A binder for this site on a bacterial thioredoxin-like fold domain-containing protein faced a mixed chemical problem. Exposed hydrophobic side chains, which favor burial, lay beside arginines, which need water or a polar partner, on a surface made partly of helix and partly of loop.

Target sequence: MKIEILGTGCAKCNLLEQTTRSAADKLGVPYQLEHIRDIREFARRGVMFTPALVVDGEVLVAGKSPSEAEVSRLLATAAKRAGGR

Starting minibinder, 93 residues: PKEYEEDALVVRRPEEDGKKYLILVYPWERNENGERRFLVAIWENVGSEDMNLFVWIATEKELEEKMERVGLSDEMKEIVRKAYEEAMKKVNQ

In silico complex, binder last:
């Protein structure tokens, strides 16, 4: 599972990263997480609003920092679609 | 946001209602129809804990729709339009 956090290091961006790491760790699937700070890469992925959560190339969250429970549900769904159980 | 200014074609630093903004316009590759595009980045509330970034790629025709999605004031929209026009002039030189 490839997880990308898009943001320039603001408080909301750092919160989303920490929330996502916590949720992914609890989910127990193998993952790689990168925090992307290059705004050109945001635009390449079609992201207008940060922070954003992108999993395996799909934008799951943009412009907000959802709860850990919501992120957990999003990651679990993404893991099932990838067949990576 | 200072590291992002280095490659920008146009830089603007307007202020509105006590908020400081940073507007950057970068060149982008043409679309499939050969139309010129630019990346527009707007930092809102620079220097604040509540600083936001809005970013998009747009042709000149698409610019109004993108600004409307962000919810910019009419004054800010005009500043962005002028920055976009300046970037267009620079690539046509």
């Amino acid at each position: 599972m490839k997880i990308e956090i898009l943001g320039t290091g603001c408080a909301k961006c750092n919160l989303l990263e920490q929330t996502t790491r916590s949720a992914a760790d609890k989910l127990g699937v193998p993952y790689q997480l990168e925090h992307i700070r290059d705004i050109r890469e945001f635009a390449r992925r079609g992201v207008m609003f940060t922070p954003a959560l992108v999993v395996d190339g799909e934008v799951l969250v943009a412009g907000k920092s959802p709860s850990e429970a919501e992120v957990s549900r999003l990651l679990a769904t993404a893991a099932k679609r990838a067949g990576g159980r | 946001p200072k590291e992002y200014e280095e490659d920008a074609l146009v830089v603007r630093r307007p202020e509105e209602d006590g908020k400081k903004y940073l507007i950057l316009v970068y060149p982008w590759e043409r679309n499939e129809n050969g139309e010129r595009r630019f990346l527009v980045a707007i930092w809102e509330n620079v220097g604040s804990e509540d600083m936001n970034l809005f970013v998009w790629i747009a042709t000149e025709k698409e610019l109004e729709e993108k600004m409307e999605r962000v919810g910019l004031s009419d004054e800010m929209k005009e500043i962005v339009r002028k920055a976009y026009e300046e970037a267009m002039k620079k690539v046509n030189q």

All structures and binding effects here were computed with a model, and none was measured.

At the start, the binder's fourth strand lay against target Ile39, Phe42, Ala43, Met48 and Phe49, and its second helix also touched the last two. Binder Asp7, Tyr26, Trp28 and Leu39 surrounded target Arg40. Every mutation below was in the binder.

## Design 1

With proline in place of Glu49 and leucine in place of Val55, predicted affinity went down from the start. Loop residue Glu49 had no steady contact, while Val55, on the fourth strand, had touched target Phe42 and Met48 and shared a backbone hydrogen bond with the latter. The variant could not be placed reliably, leaving the loss unexplained.

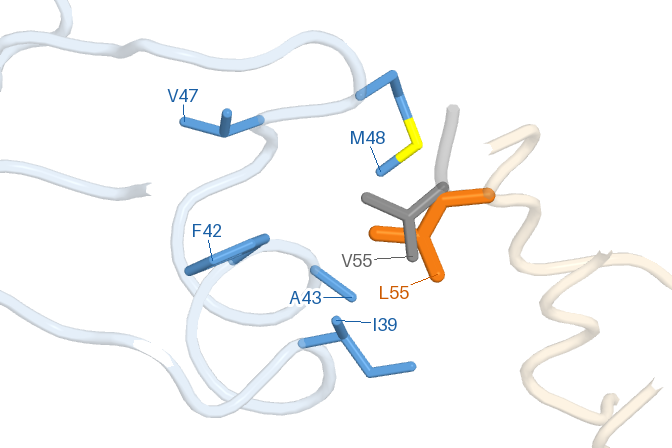
Leucine (orange) in place of binder Val55 (gray), with target residues including Phe42 and Met48 in blue. Only one of the repeated predictions is pictured each time, with dashes for its possible hydrogen bonds; a bond that most other predictions lack is treated as absent in the text.

## Design 2

The variant with aspartate in place of Phe54 and leucine in place of Val55 lost predicted affinity. Asp54 gave up the contact with target Phe49, and Leu55 reached target Ile39 but lost the backbone bond to Met48. Binder Trp56 and Lys66 also left that methionine, suggesting a loosened strand.

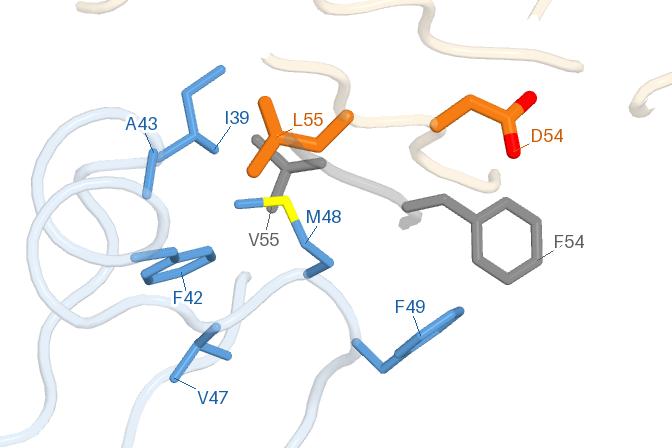
Aspartate and leucine in place of Phe54 and Val55, near target Phe42, Met48 and Phe49.

## Design 3

According to the model, aspartate in place of Tyr26, leucine in place of Met51 and tryptophan in place of both Leu53 and Lys66 greatly decreased binding. No dependable pose emerged. Tyr26 and Leu53 had both covered target Ile39, so charge at one and bulk at the other may have spoiled that packing.

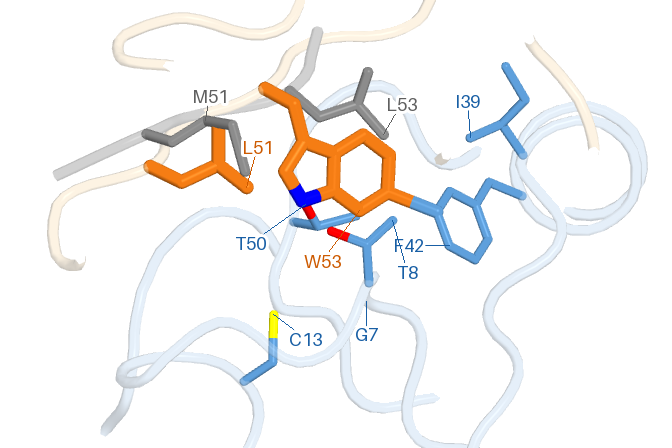
Leucine and tryptophan in place of Met51 and Leu53, near target Thr8, Ile39 and Phe42.

## Design 4

With proline in place of Asp7, glutamate in place of Leu39, phenylalanine in place of Leu53 and alanine in place of Val70, predicted affinity fell sharply. The pose was uncertain, but proline could not have kept Asp7's salt bridge to target Arg40, and glutamate brought charge to a hydrophobic packing position.

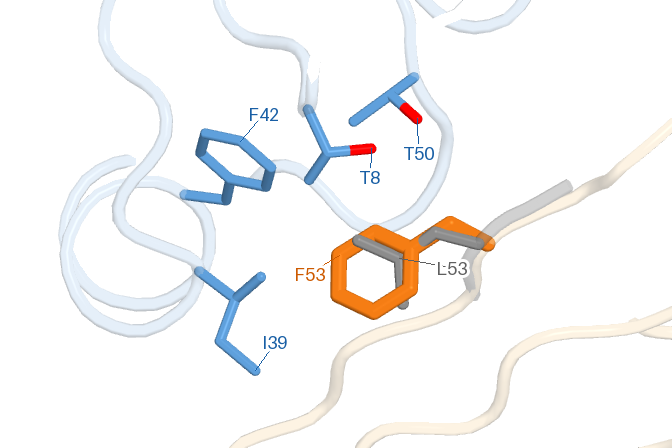
Phenylalanine in place of Leu53, laid onto the earlier pose beside target Ile39 and Phe42.

## Design 5

Proline in place of Glu49, aspartate in place of Phe54, phenylalanine in place of Trp56 and valine in place of Ile57 gave a variant that gained predicted affinity and became the running best. Asp54 and Phe56 still met target Phe49 and Met48, respectively. Binder Leu53 gained a backbone hydrogen bond to target Thr50, and binder Trp28 reached Ala43, although binder Leu39 and Val70 lost some packing. Smaller side chains may have let the fourth strand settle better, but no single mutation could be credited.

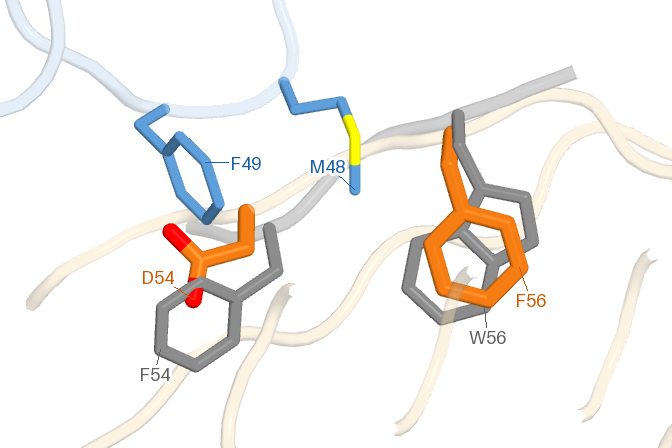
Aspartate and phenylalanine in place of Phe54 and Trp56, beside target Met48 and Phe49.

## Design 6

In the model, phenylalanine in place of Leu39, glutamate in place of both Ala41 and Asp54, and glutamine in place of Arg69 weakened binding greatly against the new running best. Positions 39 and 41, on the third strand, had faced target Ile39. Bulk and charge may have suited it poorly, though no trustworthy structure showed this.

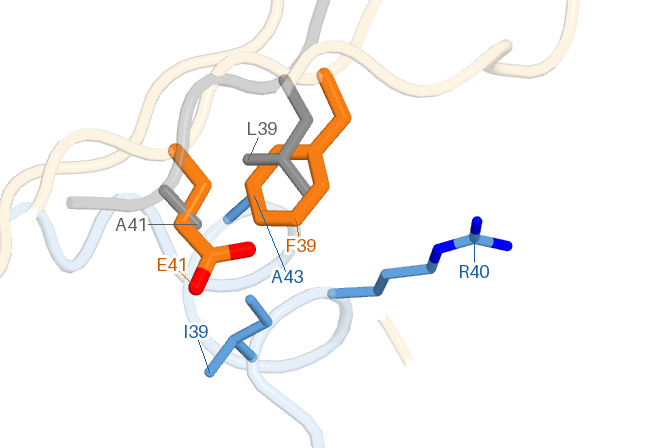
Phenylalanine and glutamate in place of Leu39 and Ala41, near target Ile39, Arg40 and Ala43.

## Design 7

With glutamate in place of Trp28, valine in place of Leu39 and tyrosine in place of both Met51 and Arg69, predicted affinity dropped. Glu28 formed a salt bridge with target Arg44, and Tyr51 hydrogen-bonded to the target loop from Thr8 to Cys10. However, target Arg40 lost its packing with binder positions 28 and 39 and its salt bridge with Asp7. The new polar contacts apparently did not repay that loss.

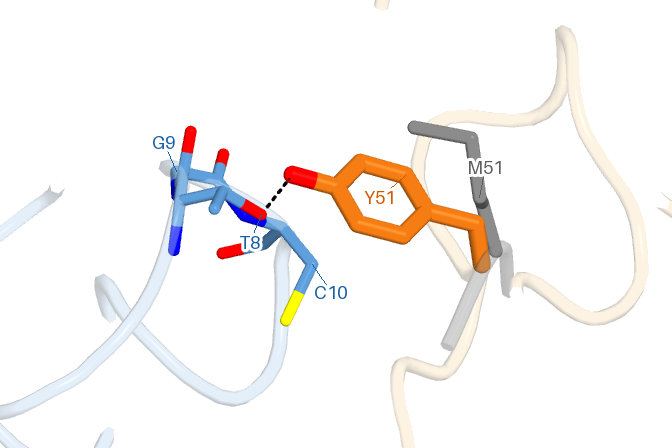
Tyrosine in place of Met51, beside target Thr8, Gly9 and Cys10.

## Design 8

The variant with histidine in place of Tyr4, isoleucine in place of Leu39, tryptophan in place of Leu53 and asparagine in place of Asp54 lost much of its predicted affinity. Its placement was unresolved. Tyr4, Leu39 and Leu53 had all touched target Ile39, so reshaping them together plausibly disrupted the fit around it.

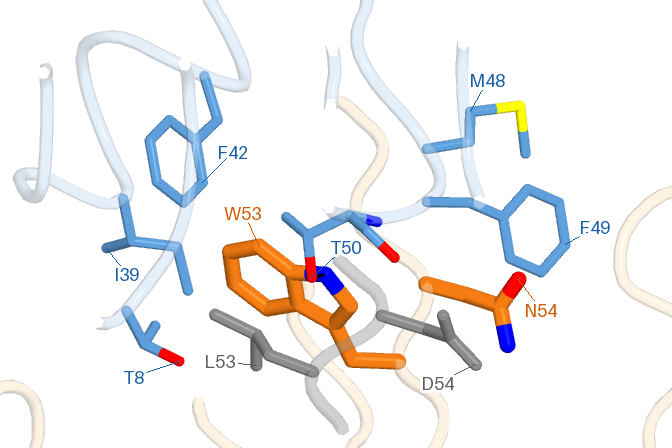
Tryptophan and asparagine in place of Leu53 and Asp54, near target Ile39, Phe42 and Phe49.

## Design 9

According to the model, aspartate in place of Asn31, methionine in place of binder Arg37, phenylalanine in place of Asp54 and leucine in place of Val55 left binding about the same. The first two, both in loops, made no steady contact. Leu55 added packing against target Ile39 and Ala43, but binder Leu53 lost its bond to target Thr50. Gains and losses may have cancelled, and Design 5 remained the running best.

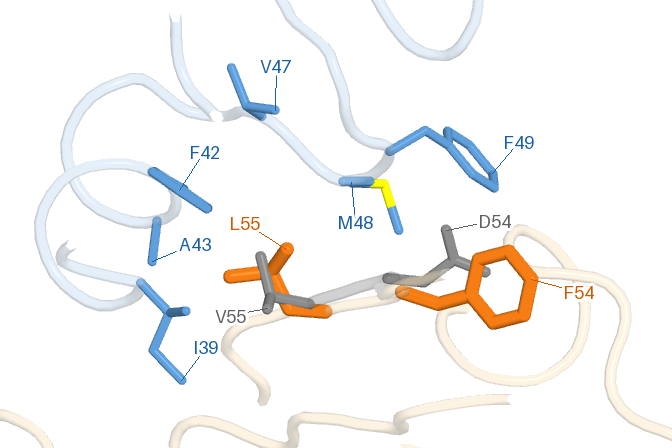
Phenylalanine and leucine in place of Asp54 and Val55, near target Ile39, Met48 and Phe49.

## Design 10

With leucine in place of Tyr4, tryptophan in place of Ala41, serine in place of Trp43 and tyrosine in place of Arg69, predicted affinity went down steeply. Tyr4, in the first helix, had rested on target Thr8 and Ile39 and hydrogen-bonded to the backbone of target Arg37. A leucine side chain lacks that bonding ability, a possible cost that the uncertain pose could not confirm.

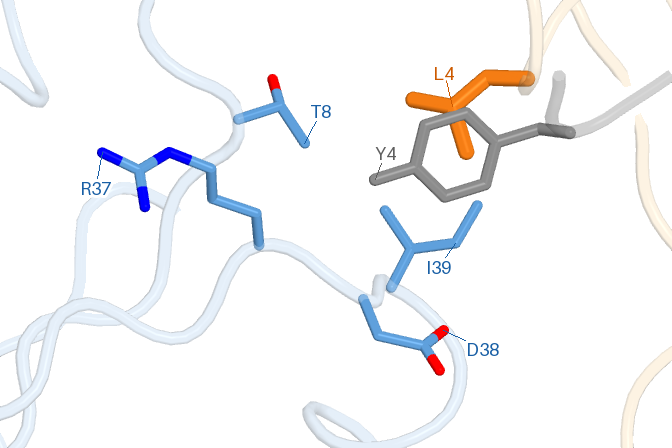
Leucine in place of Tyr4, near target Thr8, Arg37 and Ile39.

## Design 11

The variant with asparagine in place of Lys2, alanine in place of Pro14, glycine in place of Val55 and lysine in place of Arg69 suffered a large loss of predicted affinity. No reliable complex resulted. Glycine removed the side chain that had met target Phe42 and Met48, and its flexibility may have destabilized the strand.

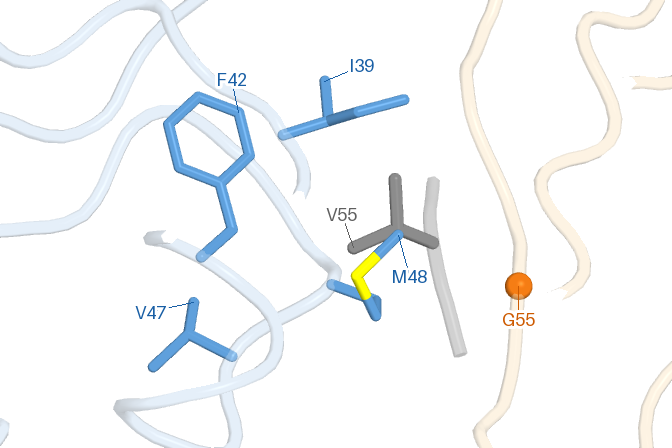
Glycine in place of Val55, near target Phe42 and Met48.

## Design 12

Valine in place of Tyr4, glutamine in place of Leu39, asparagine in place of Leu53 and serine in place of Val55 greatly decreased modelled binding. The model found no convincing arrangement. Polar side chains were probably poor substitutes for the hydrophobic ones that had covered target Ile39, Phe42 and Met48.

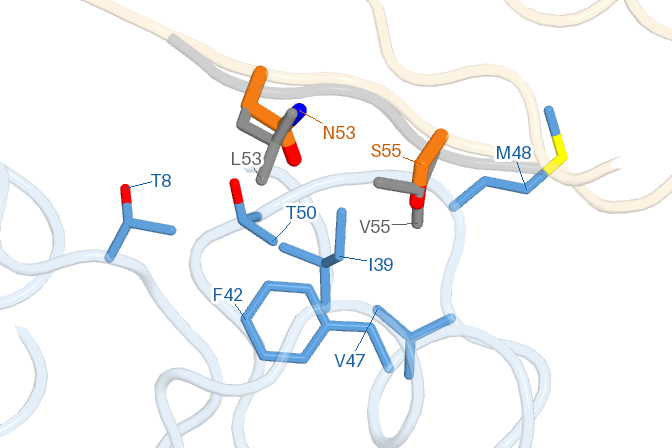
Asparagine and serine in place of Leu53 and Val55, laid onto the earlier pose near target Ile39, Phe42 and Met48.

## Design 13

With leucine in place of Val55 and isoleucine in place of Arg69, predicted affinity went up, giving a new running best. Leu55 reached target Ile39 while keeping its contact with Phe42 and backbone bond to Met48. From the second helix, Ile69 touched target Phe49 as well as Met48. Broader hydrophobic coverage was the likely benefit. This design contained both mutation pairs that had fared worse in Designs 1 and 2, so their effects apparently depended on the surrounding residues.

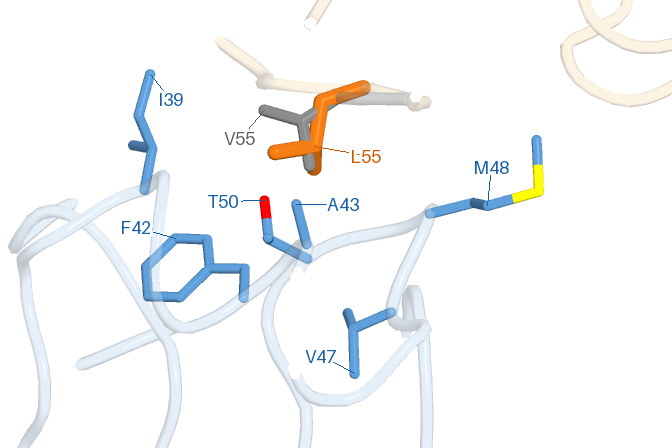
Leucine in place of Val55, beside target Ile39, Phe42 and Met48.

## Design 14

The variant with valine in place of Glu15, leucine in place of Pro27, phenylalanine in place of Trp43 and alanine in place of Val91 gained predicted affinity and became the running best. Only Phe43, on the third strand, steadily touched the target, meeting Thr8 as tryptophan had. Elsewhere, binder Pro49 gained a backbone contact with target Ala11, and binder Leu39 regained target Ala43. The benefit may have been indirect, since contacts at the mutated positions did not explain it.

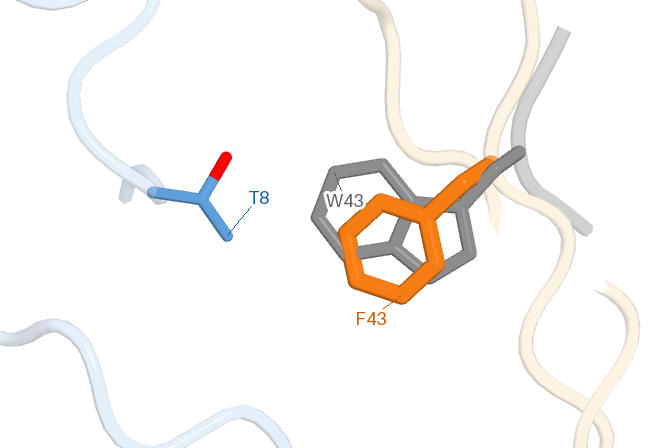
Phenylalanine in place of Trp43, beside target Thr8.

## Design 15

According to the model, glutamate in place of Asp7, phenylalanine in place of Leu53, isoleucine in place of Leu55 and leucine in place of Phe56 sharply decreased binding. Glu7 kept the salt bridge to target Arg40, and Ile55 traded target Ile39 for Ala43 and Val47. Phe53 packed more widely but lost the backbone-to-backbone bond with target Thr50, while Leu56 only grazed target Met48. Strand pairing and methionine coverage may have mattered more than the added contacts.

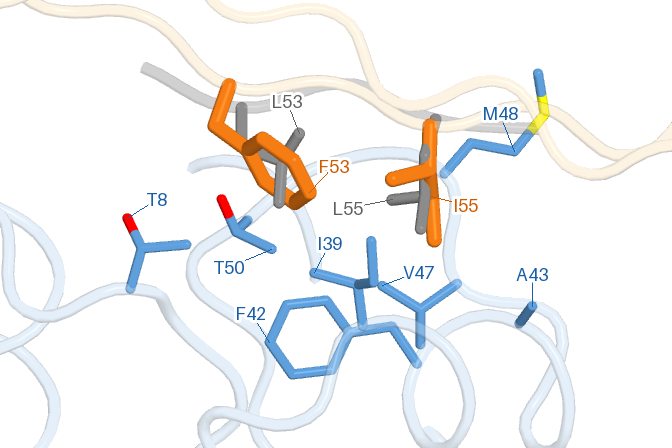
Phenylalanine and isoleucine in place of Leu53 and Leu55, near target Phe42, Met48 and Thr50.

## Design 16

With phenylalanine in place of Tyr26, leucine in place of Phe43, arginine in place of Leu53 and asparagine in place of Asp54, predicted affinity fell a long way. The binding geometry was unclear. Arginine was a plausible cause, bringing a long, charged side chain where leucine had nestled against target Ile39 and Phe42.

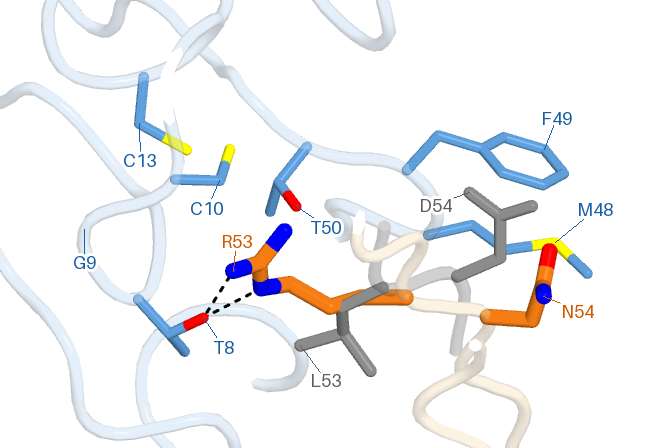
Arginine and asparagine in place of Leu53 and Asp54, near target Thr8, Phe49 and Thr50.

## Design 17

The variant with phenylalanine in place of Tyr26, tyrosine in place of Phe56, asparagine in place of Val57 and glycine in place of Val70 lost predicted affinity heavily. It could not be positioned with confidence. Both aromatic swaps altered a hydroxyl at a packing position, whereas the valines had only brushed the target. Asparagine in a strand and glycine in a helix may also have weakened the binder's own fold.

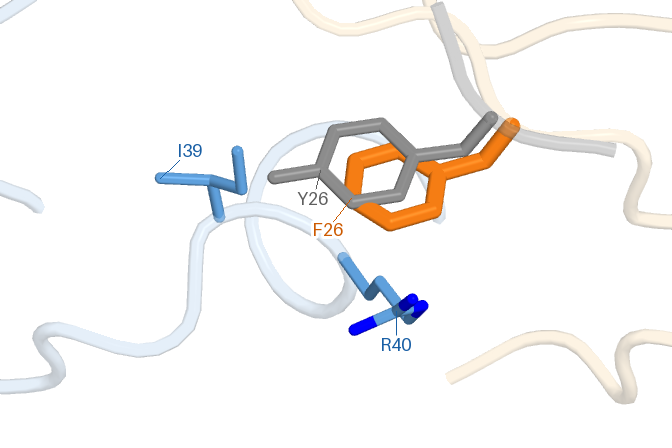
Phenylalanine in place of Tyr26, laid onto the earlier pose beside target Ile39 and Arg40.

## What the predictions favored

Design 14 was the best overall, with far better predicted binding than the start and a confidently modelled interface. It combined the mutations of Designs 5, 13 and 14.

Final sequence: PKEYEEDALVVRRPVEDGKKYLILVYLWERNENGERRFLVAIFENVGSPDMNLDLFVATEKELEEKMEIVGLSDEMKEIVRKAYEEAMKKANQ

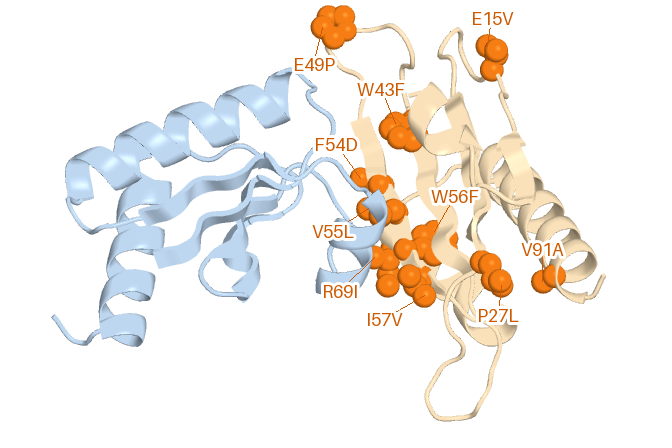
The final complex, with the target pale blue, the binder pale orange and side chains that differ from the start as orange spheres.

Because mutations always came in groups, the preferences at individual positions remained inferences. The predictions favored a fourth strand whose backbone paired with target Met48 and Thr50, with leucines at binder positions 53 and 55 covering target Ile39 and Phe42. They also favored an aromatic residue at binder position 56 against target Met48, and a hydrophobic one at 69 spanning Met48 and Phe49. Position 54 accepted aspartate or phenylalanine, depending on context.

Around target Arg40, the predictions favored keeping binder Asp7 for the salt bridge and Tyr26, Trp28 and Leu39 for packing, while aromatic side chains at binder positions 4 and 43 covered target Thr8. They disfavored designs with aromatic, polar or charged residues at 53, glycine or serine at 55, replacements for Tyr4 or Tyr26, or new contacts gained at the expense of the strand pairing or the enclosure of target Arg40.